# Fitting an antibody to the strands and loops of beta-L-arabinobiosidase

How do you grip a protein surface that mixes charged side chains, exposed backbone and small nonpolar patches? Every polar group you cover loses water and needs a replacement partner. That is the problem an antibody Fv faces on beta-L-arabinobiosidase (HypBA2) from Bifidobacterium longum subsp. longum. All structures and binding effects here are computed predictions, not bench measurements.

Target sequence: TNVDSASKSTTNVAKDADVTGTTYAEKDTNYPAKNAVDGKTVMESFWGTKGSENKTDTLNIKFKDGKQKIDDIRLYFYQSSSSQTISGYAEPANYKLEYQKDDGTWAPIADQVRTPNYAGANYNRIQFTPVETTTIRVTFTPQAGMAVGVKEIEAYNT

Starting Fv: VH: QVQLVQSGAEVKKPGASVKVSCKAFGYTFTGHYLHWVRQAPGQGLEWVGWINPNSGDTNYAQKFQGRVTMTRDTSISTAYMELSRLRSDDTAVYYCARVRWGYDAFDIWGQGTMVTVSS VL: DIQMTQSPSSVSASVGDRVTIACRASQSISSYLNWYQQRPGKAPQLLIYAASSLQSGVPSRFSGSGSGTDFTLTINSLQPEDFATYYCQQSYYEPWTFGGGTKLEIK

The two are predicted to dock like this:
Amino acid sequence: TNVDSASKSTTNVAKDADVTGTTYAEKDTNYPAKNAVDGKTVMESFWGTKGSENKTDTLNIKFKDGKQKIDDIRLYFYQSSSSQTISGYAEPANYKLEYQKDDGTWAPIADQVRTPNYAGANYNRIQFTPVETTTIRVTFTPQAGMAVGVKEIEAYNT
Amino acid sequence: QVQLVQSGAEVKKPGASVKVSCKAFGYTFTGHYLHWVRQAPGQGLEWVGWINPNSGDTNYAQKFQGRVTMTRDTSISTAYMELSRLRSDDTAVYYCARVRWGYDAFDIWGQGTMVTVSS
Amino acid sequence: DIQMTQSPSSVSASVGDRVTIACRASQSISSYLNWYQQRPGKAPQLLIYAASSLQSGVPSRFSGSGSGTDFTLTINSLQPEDFATYYCQQSYYEPWTFGGGTKLEIK
Repeated sequence: TNVDSASKSTTNVAKDADVTGTTYAEKDTNYPAKNAVDGKTVMESFWGTKGSENKTDTLNIKFKDGKQKIDDIRLYFYQSSSSQTISGYAEPANYKLEYQKDDGTWAPIADQVRTPNYAGANYNRIQFTPVETTTIRVTFTPQAGMAVGVKEIEAYNT
Repeated sequence: QVQLVQSGAEVKKPGASVKVSCKAFGYTFTGHYLHWVRQAPGQGLEWVGWINPNSGDTNYAQKFQGRVTMTRDTSISTAYMELSRLRSDDTAVYYCARVRWGYDAFDIWGQGTMVTVSS
Repeated sequence: DIQMTQSPSSVSASVGDRVTIACRASQSISSYLNWYQQRPGKAPQLLIYAASSLQSGVPSRFSGSGSGTDFTLTINSLQPEDFATYYCQQSYYEPWTFGGGTKLEIK
């Protein structure tokens, strides 16, 4: 339904979200999951999967203000370079976006328009038919031999 | 109209190689991954791997590692799958298929290319 | 690798019947379960994506349900053109894998 015209906002509802459902955080790391929702896109404020033995890892974002209407997600990846002291990170080979339905089950976010279509090295914008949910999750498949670093995930109702 | 058009049937001897082409029409070729799926006569569907047409990056099922090479030519919107050291159990119809983001489903399939490997 | 188990492997039914095909994943695949129809001599065609969403142009007599590990394709009021083999397929983990297929024969 088109009830969203009254609720358009520039507010990032993922900021300071509860990330405790996230599948991996490197033990004793400076790169915990909360870095993906702290509002910073700088190099050293990212959630990192280095050392994970999982084939994929999932970042879980439970909105602090409960159920939100969203249609726009922005993902910012960390990418290592030869001038960086932090090595072994590149954008994922693939990422899957899901939202939690009212019955607690998960569904893919459908009708996505990704810019770029493939995972970009830094900024990725994903626009979609609005969903109402308390929680989103993103599952990342890393490139061979690399780990995934997420500097930030943002969610908007545009 | 959006479609994928594949090259014609091939007959090969064991030990040879085959290269199947898949030409895209009606959409931005570099904006969607292409996957290859095969089907032996009377059998089910088996995933071979994918190519990212923008970057040229690939990922292959372990069964095909070392024997399959996927490439593309973006100037003619065409992807290729080459399978080497053919065996009789490689006899199959080979399909290319487009993945639509968000669905992670094969929404457009080529018509298939029959590859027959016989002595 | 995720094993996809389809049942039954074949079914005979009459025009107008309701047919149900089951698909079970060896571990949770969320709702990343797709259904394809393959008519004899033709490429597969997408019917259902994301477990329950109907692909554009597919008749409403087709429906899908399930999440996690257990999924169902239902065909209501079977038509003669529905004679085909049906495959489920998971896209949650690579390698993407297919069920063994269900051959639907119209009597």

Numbering runs sequentially along each chain, without an antibody numbering scheme. Each variant is built from and compared with the incumbent, the best design so far.

## 1. Light-chain p.Ser31Asn and p.Glu94Thr

These two substitutions change the binder, and what follows is a large predicted impairment of binding. In the starting design, light-chain Ser31 in CDR-L1 hydrogen-bonds to the backbone of target Trp106, while light-chain Glu94 in CDR-L3 grazes target Lys55. The variant has no reliable docking arrangement, and neither substitution can be blamed alone.

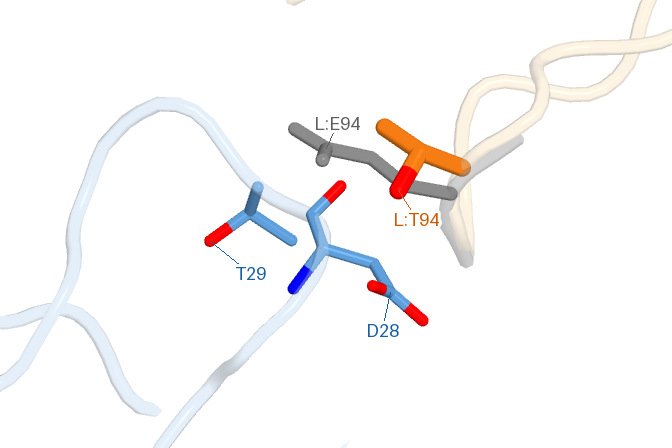
Light-chain p.Glu94Thr, with the old binder overlaid on the new pose, shows the old side chain in gray, the new in orange, and target Asp28 and Thr29 in blue. Only one of the repeated predictions is pictured each time, with dashes for its possible hydrogen bonds; the text follows the consensus of the predictions, so the two can differ.

## 2. Light-chain p.Ser53Tyr and p.Glu94Thr

This pair versus the incumbent: a large advantage to the incumbent in predicted binding. Light-chain Ser53 in CDR-L2 has no stable contact to lose, and the variant's placement is uncertain. The recurring light-chain Thr94 is a suspect, but the contacts do not explain the drop.

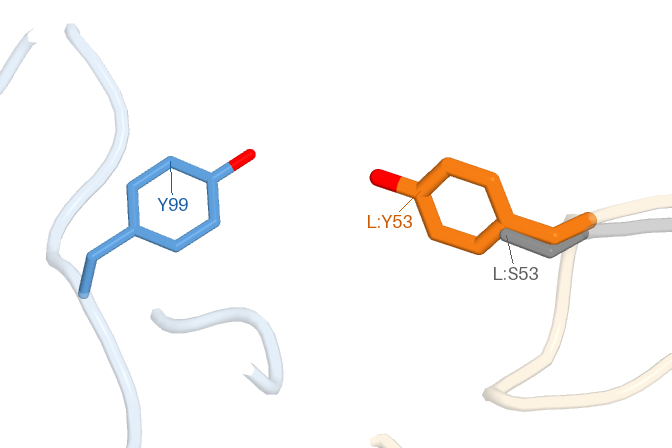
Light-chain p.Ser53Tyr is shown with target Tyr99.

## 3. Heavy-chain p.His32Tyr and light-chain p.Glu94Thr

Judged against the incumbent, this combination confers greatly diminished predicted binding. Heavy-chain His32 in CDR-H1 only brushes target Asn117, and again no trustworthy pose emerges. Because light-chain Thr94 always arrives with another substitution, its own effect remains unresolved.

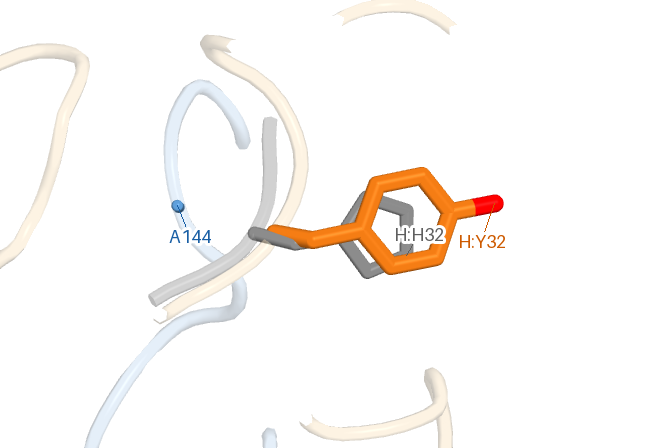
Heavy-chain p.His32Tyr is shown with target Ala144, the old binder overlaid on the new pose.

## 4. Heavy-chain p.Gly102Ala

A note on this single substitution: predicted binding goes down sharply. Heavy-chain Gly102 in CDR-H3 lies just within reach of target Pro108, Ile109, Gln112 and Arg114. With alanine, the Fv cannot be placed confidently. The added methyl may crowd this close approach, or the loop may need a backbone conformation that favors glycine.

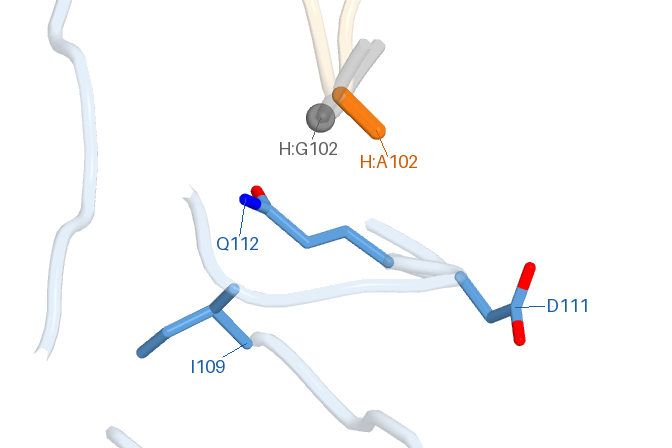
Heavy-chain p.Gly102Ala is shown with target Ile109, Asp111 and Gln112.

## 5. Heavy-chain p.Asp57Asn and light-chain p.Tyr92Trp

When you put these into the binder, predicted affinity rises. Light-chain Tyr92 in CDR-L3 rests against target Lys96, and tryptophan keeps that contact while reaching target Glu98. The broader ring plausibly covers more of the hydrocarbon stems of these charged strand residues.

Heavy-chain position 57 in CDR-H2 makes no persistent contact either way, although removing its charge could contribute. Both substitutions carry forward.

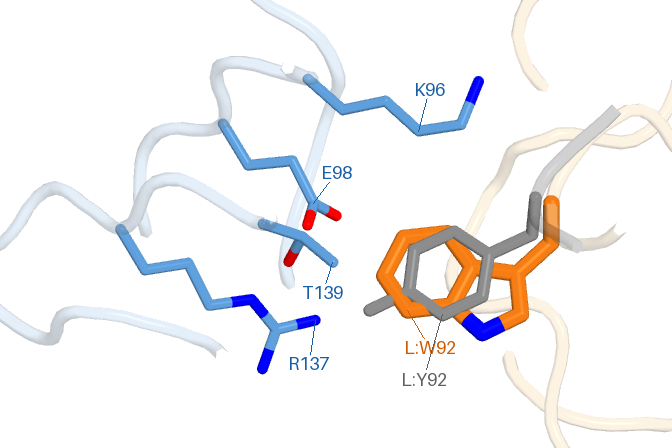
Light-chain p.Tyr92Trp is shown with target Lys96, Glu98, Arg137 and Thr139.

## 6. Heavy-chain p.Asn57Tyr, light-chain p.Trp92Tyr and p.Glu94Thr

Should these substitutions be made, recognition of the target is expected to deteriorate. Light-chain Tyr92 only skims target Lys96, Glu98, Arg137 and Thr139, and neighboring light-chain Tyr93 loses its packing against target Thr56. Light-chain Thr94 gains a hydrogen bond from its backbone to target Lys55, and heavy-chain Tyr57 brushes target Ala93, but these apparently cannot repay the lost packing.

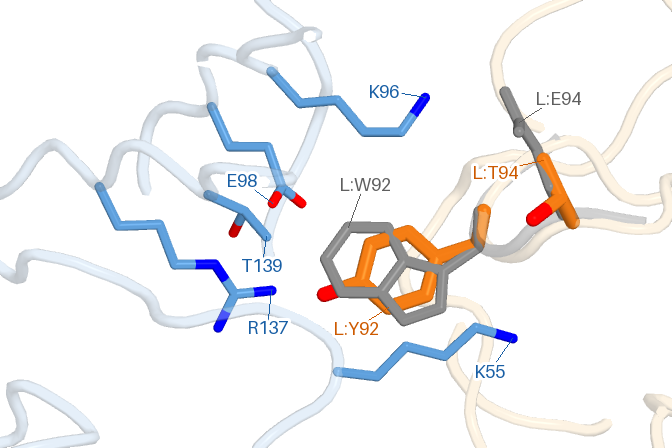
Light-chain p.Trp92Tyr and p.Glu94Thr are shown with target Lys55, Lys96 and Glu98.

## 7. Heavy-chain p.Asn57Asp, light-chain p.Trp92Tyr and p.Glu94Phe

The binder takes these three changes, and the result for modelled binding is severe impairment. Light-chain Tyr92 keeps its packing against target Lys96 but not Glu98. Meanwhile, light-chain Phe94 settles against target Thr141, heavy-chain Asp57 grazes target Gln143, and heavy-chain Tyr103 gains a hydrogen bond to target Asp111. Losing tryptophan may contribute, but the contacts do not explain so large a fall.

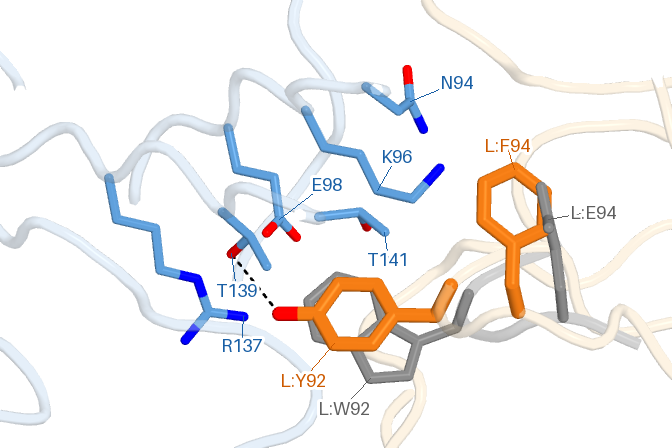
Light-chain p.Trp92Tyr and p.Glu94Phe are shown with target Asn94, Lys96, Glu98 and Thr141.

## 8. Heavy-chain p.Asn54Phe and p.Trp101Arg, light-chain p.Ser31Trp and p.Ser91Glu

Set against this variant, the incumbent has a wide advantage in computed binding. All four original residues engage the target. Heavy-chain Asn54 meets target Tyr118, and heavy-chain Trp101 lies against target Arg114 and Asn117. Light-chain Ser31 contacts target Trp106 and Pro108, while the light-chain Ser91 backbone hydrogen-bonds to target Lys96.

New bulk and charge may disrupt this fit, but no dependable pose is available to show where.

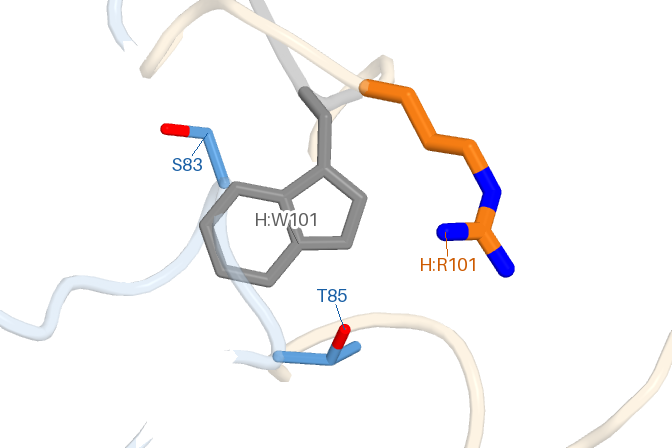
Heavy-chain p.Trp101Arg is shown with target Ser83 and Thr85, the old binder overlaid on the new pose.

## 9. Heavy-chain p.Asn57Gly, light-chain p.Trp92Tyr and p.Glu94Thr

Compared with the incumbent, these confer essentially no change in predicted binding, so the incumbent stays. Light-chain Thr94 grazes target Lys55 as glutamate does, while light-chain positions 92 and 93 lose their packing against target Glu98 and Thr56, respectively. The contacts leave the tie unexplained.

Light-chain Thr94 is evidently tolerable in some settings. Variant 6 differs only at heavy-chain position 57, so glycine appears to suit this background better than tyrosine.

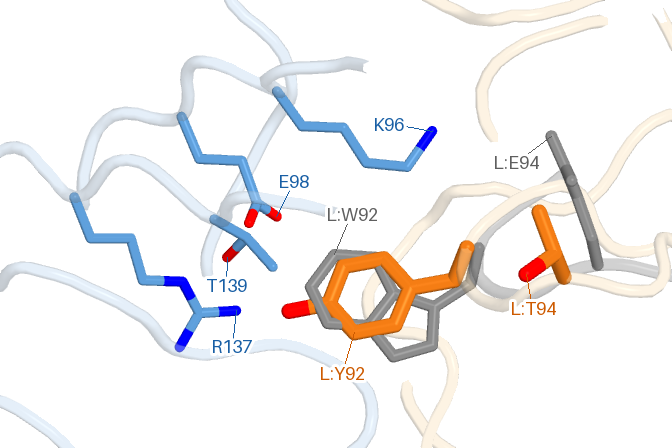
Light-chain p.Trp92Tyr and p.Glu94Thr are shown with target Lys96, Glu98, Arg137 and Thr139.

## 10. Heavy-chain p.Asp104Tyr, light-chain p.Ser31Met, p.Trp92Glu and p.Tyr93Ser

A note on this set: modelled binding goes far down. It removes the salt bridge from heavy-chain Asp104 to target Lys96, the light-chain Ser31 hydroxyl near target Trp106, and the light-chain rings covering target Lys96, Glu98 and Thr56. Light-chain Glu92 might also repel target Glu98, but the pose is unreliable and the effects cannot be separated.

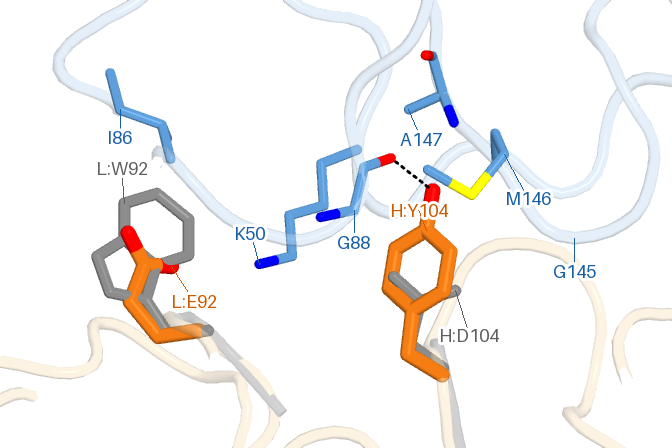
Heavy-chain p.Asp104Tyr and light-chain p.Trp92Glu are shown with target Lys50, Ile86 and Met146, the old binder overlaid on the new pose.

## 11. Heavy-chain p.Asn57Asp, light-chain p.Gln27Glu, p.Ser53Arg, p.Glu94Tyr and p.Trp96Tyr

Put these five into the binder and predicted affinity rises. Light-chain Arg53 forms a salt bridge with target Asp111, where serine has no steady partner. Light-chain positions 94 and 96, previously marginal contacts, both hydrogen-bond to target Asn94, and light-chain Tyr94 also leans on target Thr141. Tyrosine plausibly suits this polar strand surface by offering both a ring and a hydroxyl.

Light-chain Glu27 brushes target Lys55, while heavy-chain Asp57 stays unengaged. Heavy-chain Tyr103 and light-chain Tyr32 pick up hydrogen bonds to the target backbone at Ile109 and Leu97, respectively. In exchange, light-chain Ser31 loses its bond to target Trp106, and light-chain Trp92 its packing against target Glu98. All five carry forward, with the credit undivided.

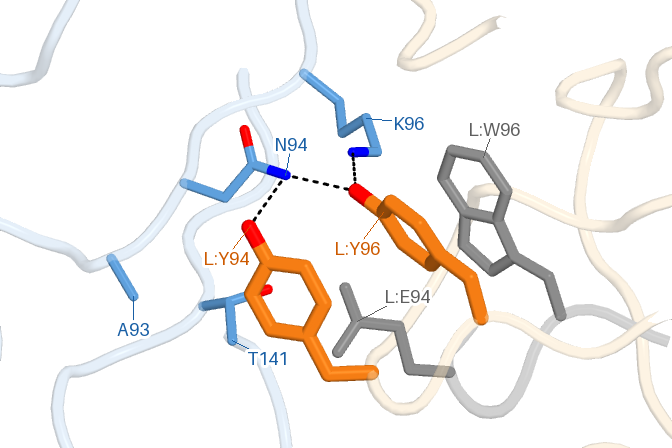
Light-chain p.Glu94Tyr and p.Trp96Tyr are shown with target Ala93, Asn94, Lys96 and Thr141.

## 12. Light-chain p.Tyr32His

Should you make this substitution, recognition is predicted to deteriorate badly. Light-chain Tyr32 in CDR-L1 nestles against target Lys96, Glu98 and Pro108 and hydrogen-bonds to the target Leu97 backbone. Histidine yields no convincing pose, probably because its shorter side chain cannot both fill that space and reach the backbone.

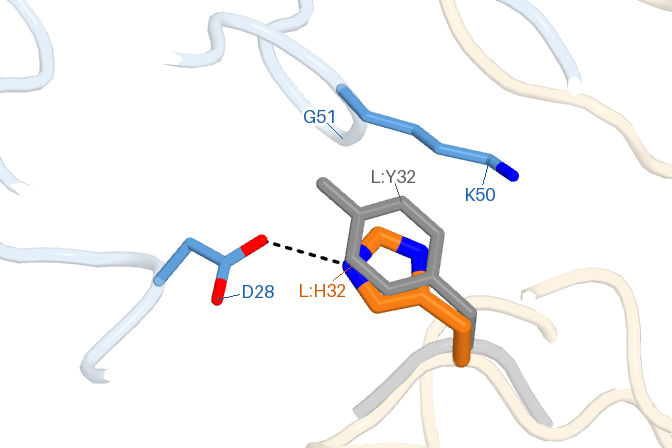
Light-chain p.Tyr32His is shown with target Asp28, Lys50 and Gly51, the old binder overlaid on the new pose.

## 13. Heavy-chain p.Arg100Pro and light-chain p.Tyr96Trp

With the binder changed this way, what probably follows is impaired predicted binding. Light-chain Trp96 loses tyrosine's hydrogen bond to target Asn94, and heavy-chain Pro100 loses arginine's glancing contact with target Asp111. Heavy-chain Gly31 and Asn54 also let go of target Asn117 and Tyr118, respectively. Proline may reshape CDR-H3 and shift its neighbors, though either substitution could be responsible.

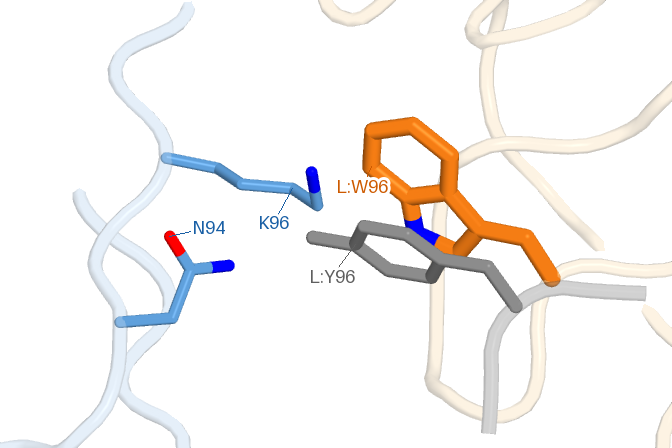
Light-chain p.Tyr96Trp is shown with target Asn94 and Lys96.

## 14. Heavy-chain p.Gly31Ser, p.Tyr33Phe and p.Trp101His

This trio versus the incumbent: a large advantage to the variant in predicted binding. In CDR-H1, heavy-chain Phe33 presses against target Tyr118, which tyrosine only brushes, and heavy-chain Ser31 preserves glycine's backbone hydrogen bond to target Asn117. Heavy-chain His101 gives up packing against target Arg114 but retains Asn117 and Tyr118.

Heavy-chain Tyr103 trades its packing against target Pro108 for Gln112, whose backbone it also hydrogen-bonds. Smaller side chains at heavy-chain positions 33 and 101 may let the loops seat better, but no substitution is tested alone. All three are kept.

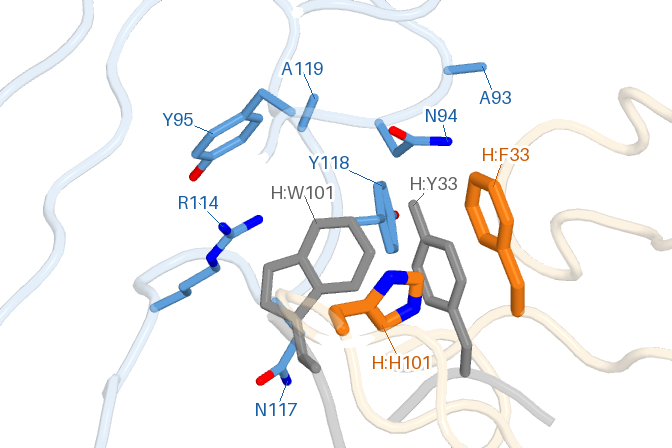
Heavy-chain p.Trp101His and p.Tyr33Phe are shown with target Ala93, Arg114, Asn117 and Tyr118.

## What this target wants

Variant 14 is the overall best, with far better predicted binding than the start. It carries heavy-chain p.Gly31Ser, p.Tyr33Phe and p.Trp101His, plus light-chain p.Gln27Glu, p.Ser53Arg, p.Tyr92Trp, p.Glu94Tyr and p.Trp96Tyr.

Final Fv: VH: QVQLVQSGAEVKKPGASVKVSCKAFGYTFTSHFLHWVRQAPGQGLEWVGWINPNSGDTNYAQKFQGRVTMTRDTSISTAYMELSRLRSDDTAVYYCARVRHGYDAFDIWGQGTMVTVSS VL: DIQMTQSPSSVSASVGDRVTIACRASESISSYLNWYQQRPGKAPQLLIYAASRLQSGVPSRFSGSGSGTDFTLTINSLQPEDFATYYCQQSWYYPYTFGGGTKLEIK

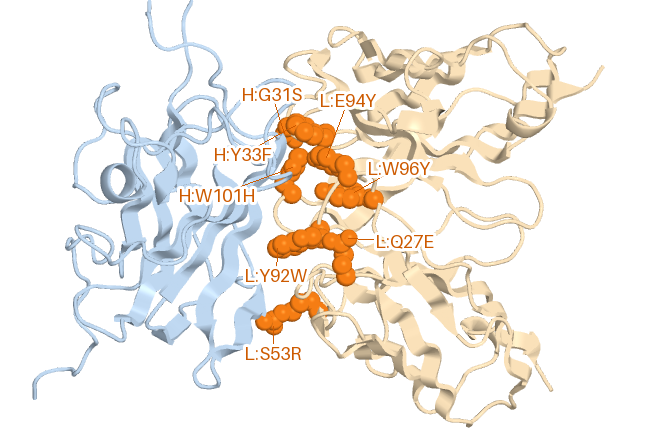
The final complex shows the target in pale blue, the binder in pale orange, and side chains that differ from the start as orange spheres.

Over the strands, the predictions favor aromatic side chains supported by hydrogen bonds. Light-chain Tyr32 and Trp92 cover target Lys96, light-chain Ser30 and Ser91 bond to target Glu98 and Lys96, and light-chain Tyr94 engages target Asn94 and Thr141. Alongside, light-chain Tyr93 covers target Lys55 and Thr56.

Around the loop bearing target Asn117 and Tyr118, they favor the combination of modest rings, heavy-chain Phe33 and His101, with hydrogen bonds from heavy-chain Ser31 and Asn54. Heavy-chain Tyr103 partners the target backbone at Ile109, Asp111 and Gln112.

The clearest things to avoid are enlarging heavy-chain Gly102, even to alanine, and shortening light-chain Tyr32 to histidine. The predictions also disfavor changing the bulk and charge of several established contacts at once.